Researcher: The target is small ribosomal subunit protein uS11c from Halimedineae, possibly just one domain of it, with this sequence: MKNLNILVIHIKATFNNTILTLTNKRGQVLIWVSAGSCGFKGTKKGTAFAAKKVVEIFQKKSNDYFVRCQKIQIFVSGIGPGRGKTLRGLNFQKLKKLILIREMTKIPHNGCRPPRKRRL

The starting nanobody, numbered sequentially along its chain, is: QVQLQESGGGLVQAGGSLRLSCVASGRISDLTLMVWFRQAPGKERKFVAAIMGGQAKYAESVKGRFTISRDNAKNTVHLQMNSLKPEDTAVYYCHSDHLYSDPEYWGKGTQVTVSS

Predicted complex (target, then binder):
Amino acid sequence: MKNLNILVIHIKATFNNTILTLTNKRGQVLIWVSAGSCGFKGTKKGTAFAAKKVVEIFQKKSNDYFVRCQKIQIFVSGIGPGRGKTLRGLNFQKLKKLILIREMTKIPHNGCRPPRKRRL
Amino acid sequence: QVQLQESGGGLVQAGGSLRLSCVASGRISDLTLMVWFRQAPGKERKFVAAIMGGQAKYAESVKGRFTISRDNAKNTVHLQMNSLKPEDTAVYYCHSDHLYSDPEYWGKGTQVTVSS
Repeated sequence: MKNLNILVIHIKATFNNTILTLTNKRGQVLIWVSAGSCGFKGTKKGTAFAAKKVVEIFQKKSNDYFVRCQKIQIFVSGIGPGRGKTLRGLNFQKLKKLILIREMTKIPHNGCRPPRKRRL
Repeated sequence: QVQLQESGGGLVQAGGSLRLSCVASGRISDLTLMVWFRQAPGKERKFVAAIMGGQAKYAESVKGRFTISRDNAKNTVHLQMNSLKPEDTAVYYCHSDHLYSDPEYWGKGTQVTVSS
């Protein structure tokens, strides 16, 4: 019987921030990185540049987990500039391990409040 | 909807301690990023400390002096601030950001004043 080690990468990329979180299947947080924790401030936290830095640090910190896991899922939320950068920047030699990308964005983005600069 | 209320601010002499609390009126979970920010007069808000699940991070200026902790059962986050310095004087804001839900939430802030 195989023991399956599944990791979940949670991406939240809004106009105000980029956050990457690594959990196991049970939802326990193993690693997280945000633009704020990387030193970006104010409006710079929501930029694509900040997202590239977040991905870079996240991959370095998570590498040992990635090597040892069997399968990876990605849950992505938000439509900010960091969304594309994080998805492309998670350059996985582990594409064979990636079994699921799930869209988690639920909020109507138009009409209620456009996700732009948020209050700090 | 989540509402955040900070408490525990006040006036303290340098070298002293304060414990801030942030109570959430709605659900918070291990997938909620809870953050303390501070804002000195005339300056932008700055990151102080954050916690998601059991993983905490700190701004370099507060490492070793401040400790963030959370109690999910009580929907509360704490910031223990030791060895306070006049440069720690600011309004401290609690902030929550859940990975999959609605907008970020901010508290109204609590004033911390450290006199020399």

Modeller: All structures and binding outcomes here come from computational prediction, and none is measured.

Researcher: The first step is Met52Tyr, in the binder's CDR2. What happens?

Modeller: It is predicted to impair binding severely. Met52 rests against the target's Thr21, Val29 and Trp32, whereas with tyrosine the binder finds no reliable placement. A flexible methionine can probably follow this surface in a way that a rigid ring cannot. The starting design remains the parent sequence.

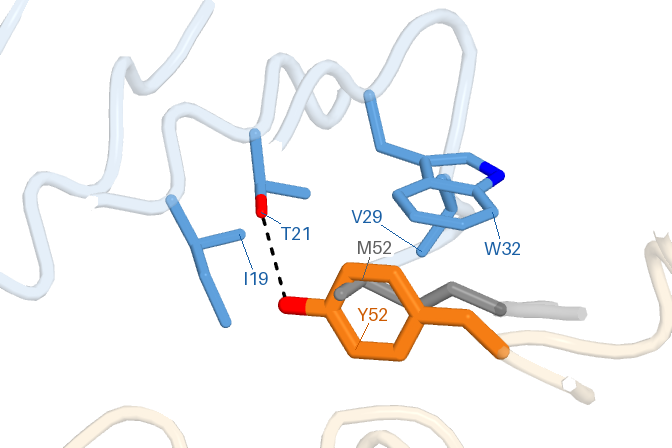
Met52Tyr, with the old side chain in gray, the new one in orange, and target residues Ile19, Thr21, Val29 and Trp32 in blue. Here and below, any dashes link polar atoms that lie close in one sampled model; the text follows the consensus of the predictions, so the two can differ.

Researcher: What about Tyr100Ser, in CDR3?

Modeller: Predicted affinity decreases. Tyr100 hydrogen-bonds to the target's His10 and lies against His10, Phe75 and Met104. Serine gives all that up, making only a backbone hydrogen bond to target Lys12, and the binder's Gln55 also stops packing against target Trp32. A small polar group probably leaves this largely nonpolar patch uncovered, so tyrosine stays.

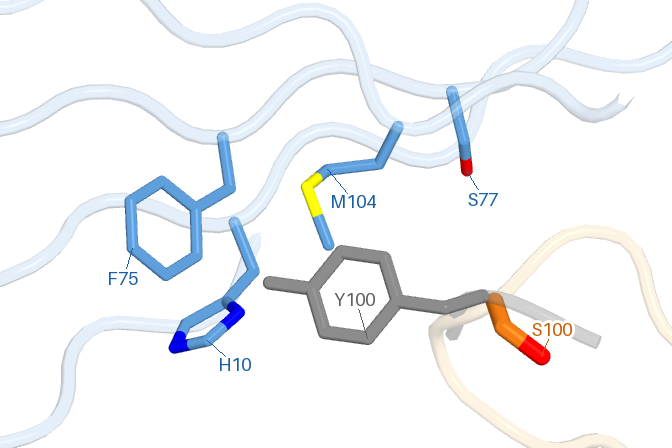
Tyr100Ser beside target residues His10, Phe75, Ser77 and Met104.

Researcher: How does Leu99Ile, next door, fare?

Modeller: The binder is predicted to bind more tightly. Leucine touches the target's His10, Ile19 and Thr21, all on strands, while isoleucine keeps only His10, so the contacts do not explain the gain. Isoleucine branches closer to the backbone and might steady the loop, but that is conjecture. Leu99Ile enters the parent sequence.

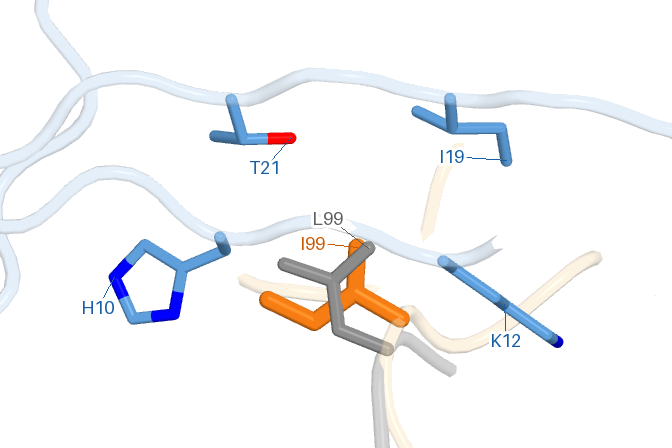
Leu99Ile with target residues His10, Lys12, Ile19 and Thr21.

Researcher: What does Gly53Thr do in CDR2?

Modeller: Predicted affinity decreases sharply. Gly53 only grazes the target's Val29, and with threonine there is no trustworthy model of the complex. Glycine can adopt backbone angles that other residues resist, so the loop may need either that freedom or the absence of a side chain. We keep glycine.

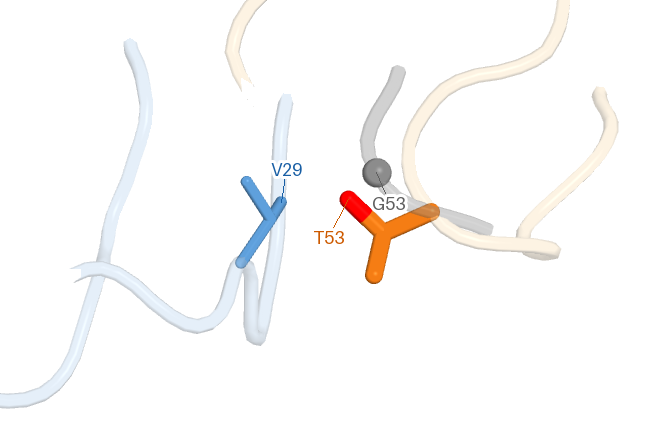
Gly53Thr next to target Val29.

Researcher: And Tyr100Val, in CDR3?

Modeller: Predicted binding is essentially unchanged. Valine loses the hydrogen bond to target His10 and the contact with Phe75, but still touches Met104 and adds a backbone hydrogen bond to Ser77. Elsewhere, the binder's Gln55 bonds to the backbone of target Val29 and Leu30, and its Ile99 reaches target Thr21. These gains may offset the missing ring. The parent sequence keeps tyrosine.

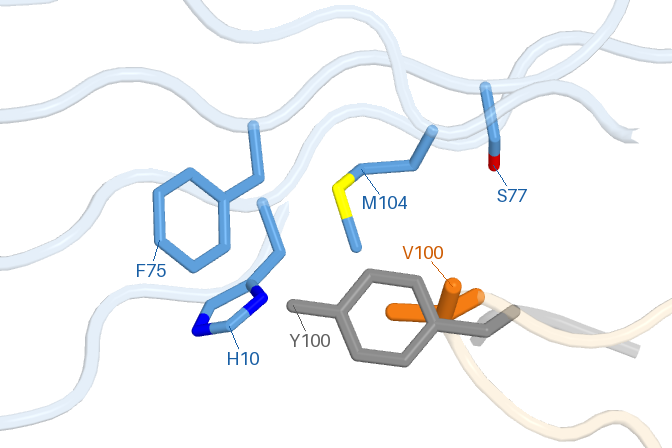
Tyr100Val among target residues His10, Phe75, Ser77 and Met104.

Researcher: What comes of Gly53Phe?

Modeller: The binder is predicted to bind far more weakly. Where glycine hardly meets the target's Val29, phenylalanine lies against both Gln28 and Val29, and the binder's Gln55 gains a hydrogen bond to the backbone of target Leu30. The added contacts give no account of the loss. Since threonine also fares badly, I infer that the loop depends on glycine itself, which stays.

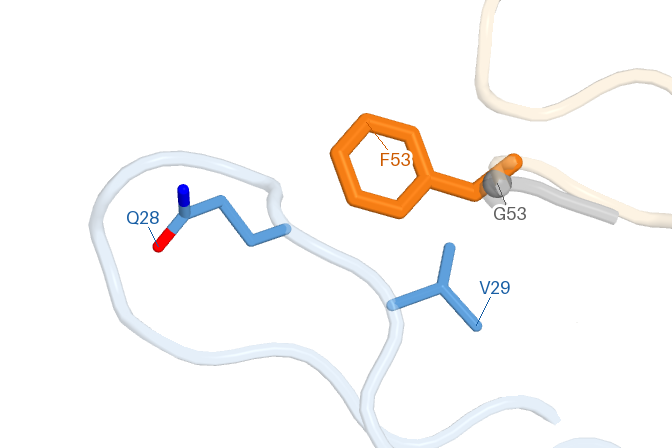
Gly53Phe with target residues Gln28 and Val29.

Researcher: Next is Ser101Glu, in CDR3.

Modeller: Predicted affinity holds steady. Serine and glutamate make the same backbone hydrogen bond to the target's Lys12, and the new negative charge forms no salt bridge. A bond made by the main chain can survive a change of side chain, which may explain the tolerance. The replacement is not carried forward.

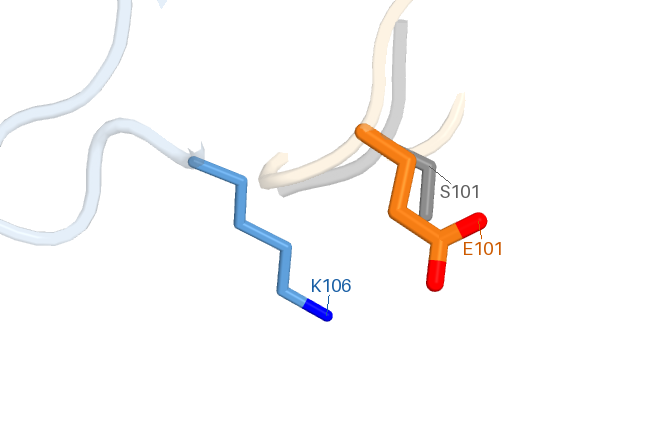
Ser101Glu shown with target Lys106.

Researcher: What is the effect of His98Pro, in the same loop?

Modeller: It makes little difference to predicted binding. Proline preserves histidine's backbone hydrogen bond to target Lys12. The binder's Asp97 gains a hydrogen bond to target Asn17, and its Lys57 moves away from the like-charged target Lys61, but its Ser101 loses the bond to Lys12. These shifts may roughly cancel, and His98 remains.

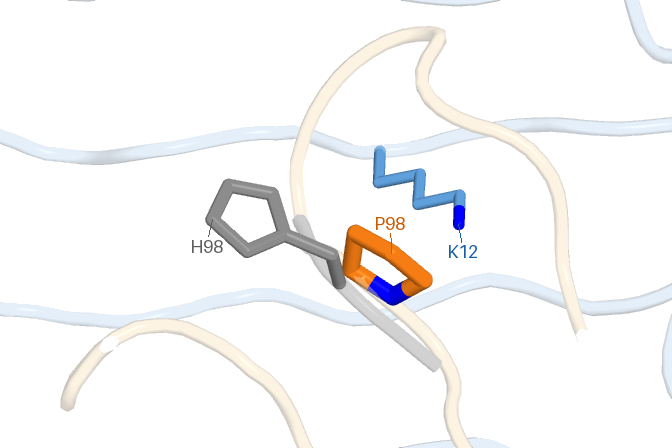
His98Pro beside target Lys12.

Researcher: How about Tyr100Trp?

Modeller: This replacement is predicted to impair binding. Like tyrosine, tryptophan hydrogen-bonds to the target's His10 and touches Phe75 and Met104. It also packs against His10 and adds a backbone hydrogen bond to Ser77, so the contacts alone do not explain the decline. With valine tolerated and serine disfavored, the site may suit a hydrophobic side chain no larger than tyrosine. We keep Tyr100.

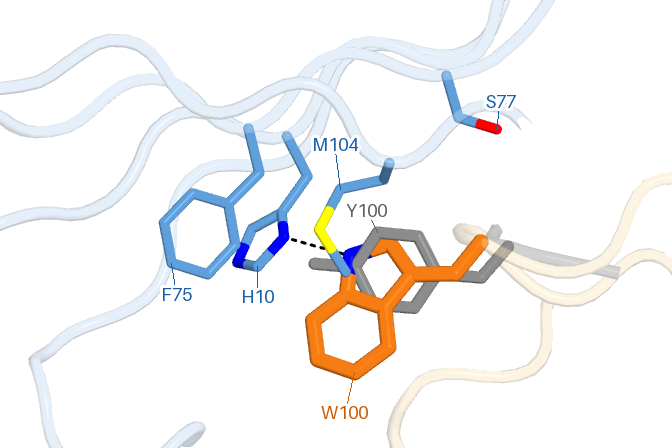
Tyr100Trp with target residues His10, Phe75, Ser77 and Met104.

Researcher: Back in CDR2, what does Gln55Val do?

Modeller: Predicted affinity increases. Glutamine lies against the target's Val29, Leu30 and Trp32, with a backbone hydrogen bond to Trp32. Valine lets go of Leu30 but keeps the rest, and a compact nonpolar group plausibly suits these hydrophobic neighbors better than an amide. The binder's Lys46 and Lys57 also move away from target Lys41 and Lys61, respectively, which may ease repulsion. Val55 joins Ile99 in the parent sequence.

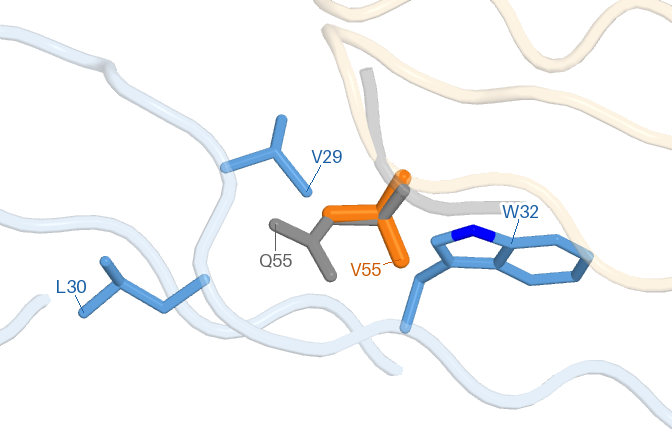
Gln55Val against target residues Val29, Leu30 and Trp32.

Researcher: And Asp102Leu, in CDR3?

Modeller: The binder is predicted to bind about as tightly as before. Aspartate only brushes the target's Lys12, so there is probably little to lose with its charge. Leucine settles against target Thr105, and the binder's Ile99 gains a backbone hydrogen bond to target Ser77, without evident benefit. Asp102 stays.

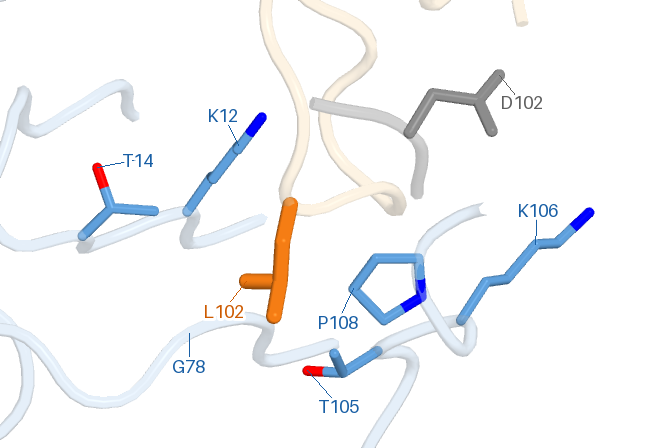
Asp102Leu, with the old binder superimposed on the new pose, near target residues Lys12, Thr14, Gly78, Thr105, Lys106 and Pro108.

Researcher: What does Tyr100Val do now that the parent sequence carries Val55?

Modeller: Again, predicted affinity hardly moves. Valine trades tyrosine's contacts with target His10, Phe75 and Met104 for a backbone hydrogen bond to Ser77. In the binder's framework, Phe47 comes to rest on the target's helical Gly36 and Ser37, while Lys46 approaches the like-charged target Lys41. The new framework packing may make up for what CDR3 loses. Tyrosine is retained.

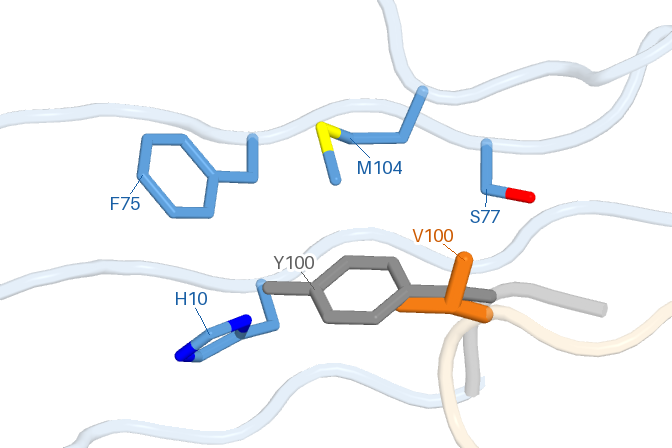
Tyr100Val in the Val55 background, with target residues His10, Phe75, Ser77 and Met104.

Researcher: What happens with Ile51Tyr, in CDR2?

Modeller: Predicted binding stays much the same. Isoleucine and tyrosine each only skim the target's Trp32, though the binder's Phe47 picks up a contact with target Ser37. Position 51 probably points mostly away from the interface, giving a ring little to do. The parent sequence is unchanged.

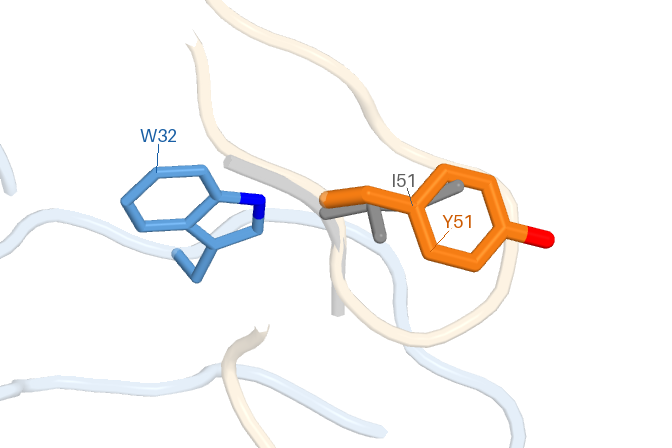
Ile51Tyr near target Trp32.

Researcher: And Asp30Thr, in CDR1?

Modeller: There is no appreciable change in predicted affinity. Aspartate is in marginal contact with the target's Val29, and threonine is just as loosely placed by Gly27 and Val29, both in a loop. At this edge of the interface, removing the charge seems to matter little. We keep Asp30.

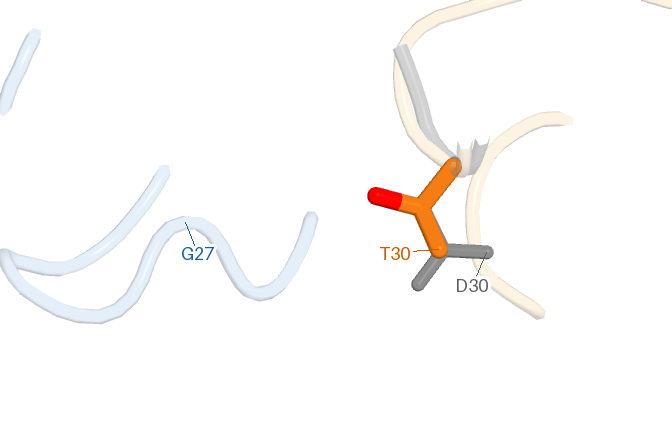
Asp30Thr beside target Gly27.

Researcher: What does Tyr100Leu give?

Modeller: It is predicted to leave binding about level. Leucine merely grazes target His10, losing tyrosine's hydrogen bond and its packing against His10, Phe75 and Met104. As in the latest valine step, the binder's Phe47 meets target Gly36 and Ser37, and its Lys46 nears target Lys41. That shift may again compensate, so I would not assume that leucine fills tyrosine's role. Tyr100 stays.

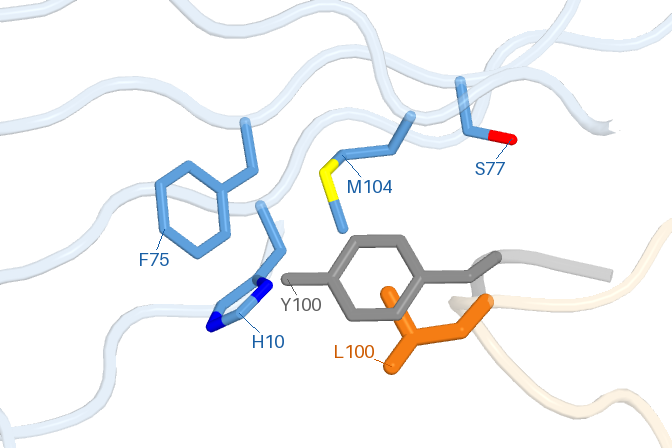
Tyr100Leu with target residues His10, Phe75, Ser77 and Met104.

Researcher: How does Lys57Gln, in CDR2, turn out?

Modeller: It is predicted to improve binding. Glutamine, like lysine, packs against the target's Trp32 and hydrogen-bonds to its backbone. The binder's Phe47 now also lies against target Trp32, Gly36 and Ser37, while the parent's Tyr100 is retained. Dropping a positive charge near a lysine-rich surface may let this side of the binder settle closer. Gln57 goes into the parent sequence.

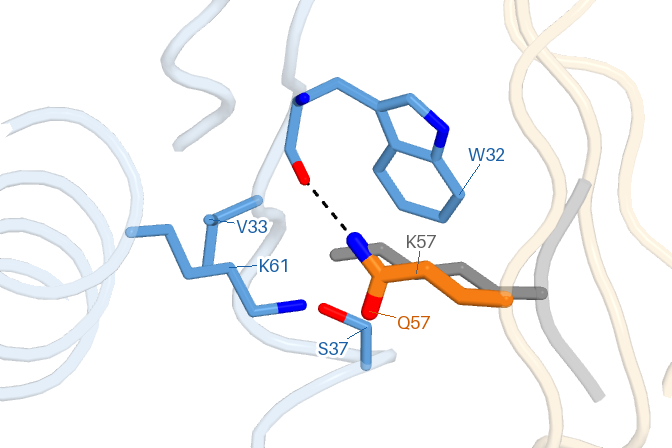
Lys57Gln with target residues Trp32, Val33, Ser37 and Lys61.

Researcher: Which design is best overall?

Modeller: The one combining Leu99Ile, Gln55Val and Lys57Gln. It is predicted to bind far more tightly than the starting design, with a confidently modelled interface. Its sequence is: QVQLQESGGGLVQAGGSLRLSCVASGRISDLTLMVWFRQAPGKERKFVAAIMGGVAQYAESVKGRFTISRDNAKNTVHLQMNSLKPEDTAVYYCHSDHIYSDPEYWGKGTQVTVSS

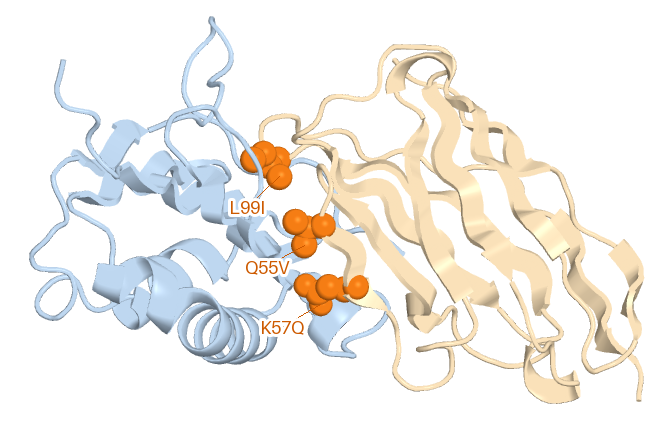
The whole final complex, with the target in pale blue, the binder in pale orange, and side chains that differ from the start as orange spheres.

Researcher: What does this target want from a binder?

Modeller: The predictions favor close, mostly nonpolar packing around the target's Trp32, supplied by the binder's Leu33, Phe47, Ala50, Met52, Val55 and Gln57. Within that group, they favor flexible methionine at 52, compact valine at 55, and a neutral hydrogen-bonding side chain at 57, with glycine kept nearby at 53.

In CDR3, the best model pairs Asp97 with target Lys12 in a salt bridge, although no step tests that position. Binder positions 98 and 101 hold Lys12 through backbone hydrogen bonds and tolerate the replacements tried. Isoleucine is preferred to leucine at 99, against target His10. Tyr100 covers target His10, Phe75, Ser77 and Met104, though valine and leucine do about as well there.

The predictions argue against tyrosine at 52, threonine or phenylalanine at 53, and serine or tryptophan at 100. They also disfavor lysine at 57, although a like-charge pairing persists between binder Lys46 and target Lys41 in the best design. The replacements at 30, 51 and 102 offer no gain, and extra contacts alone are a poor guide to predicted affinity.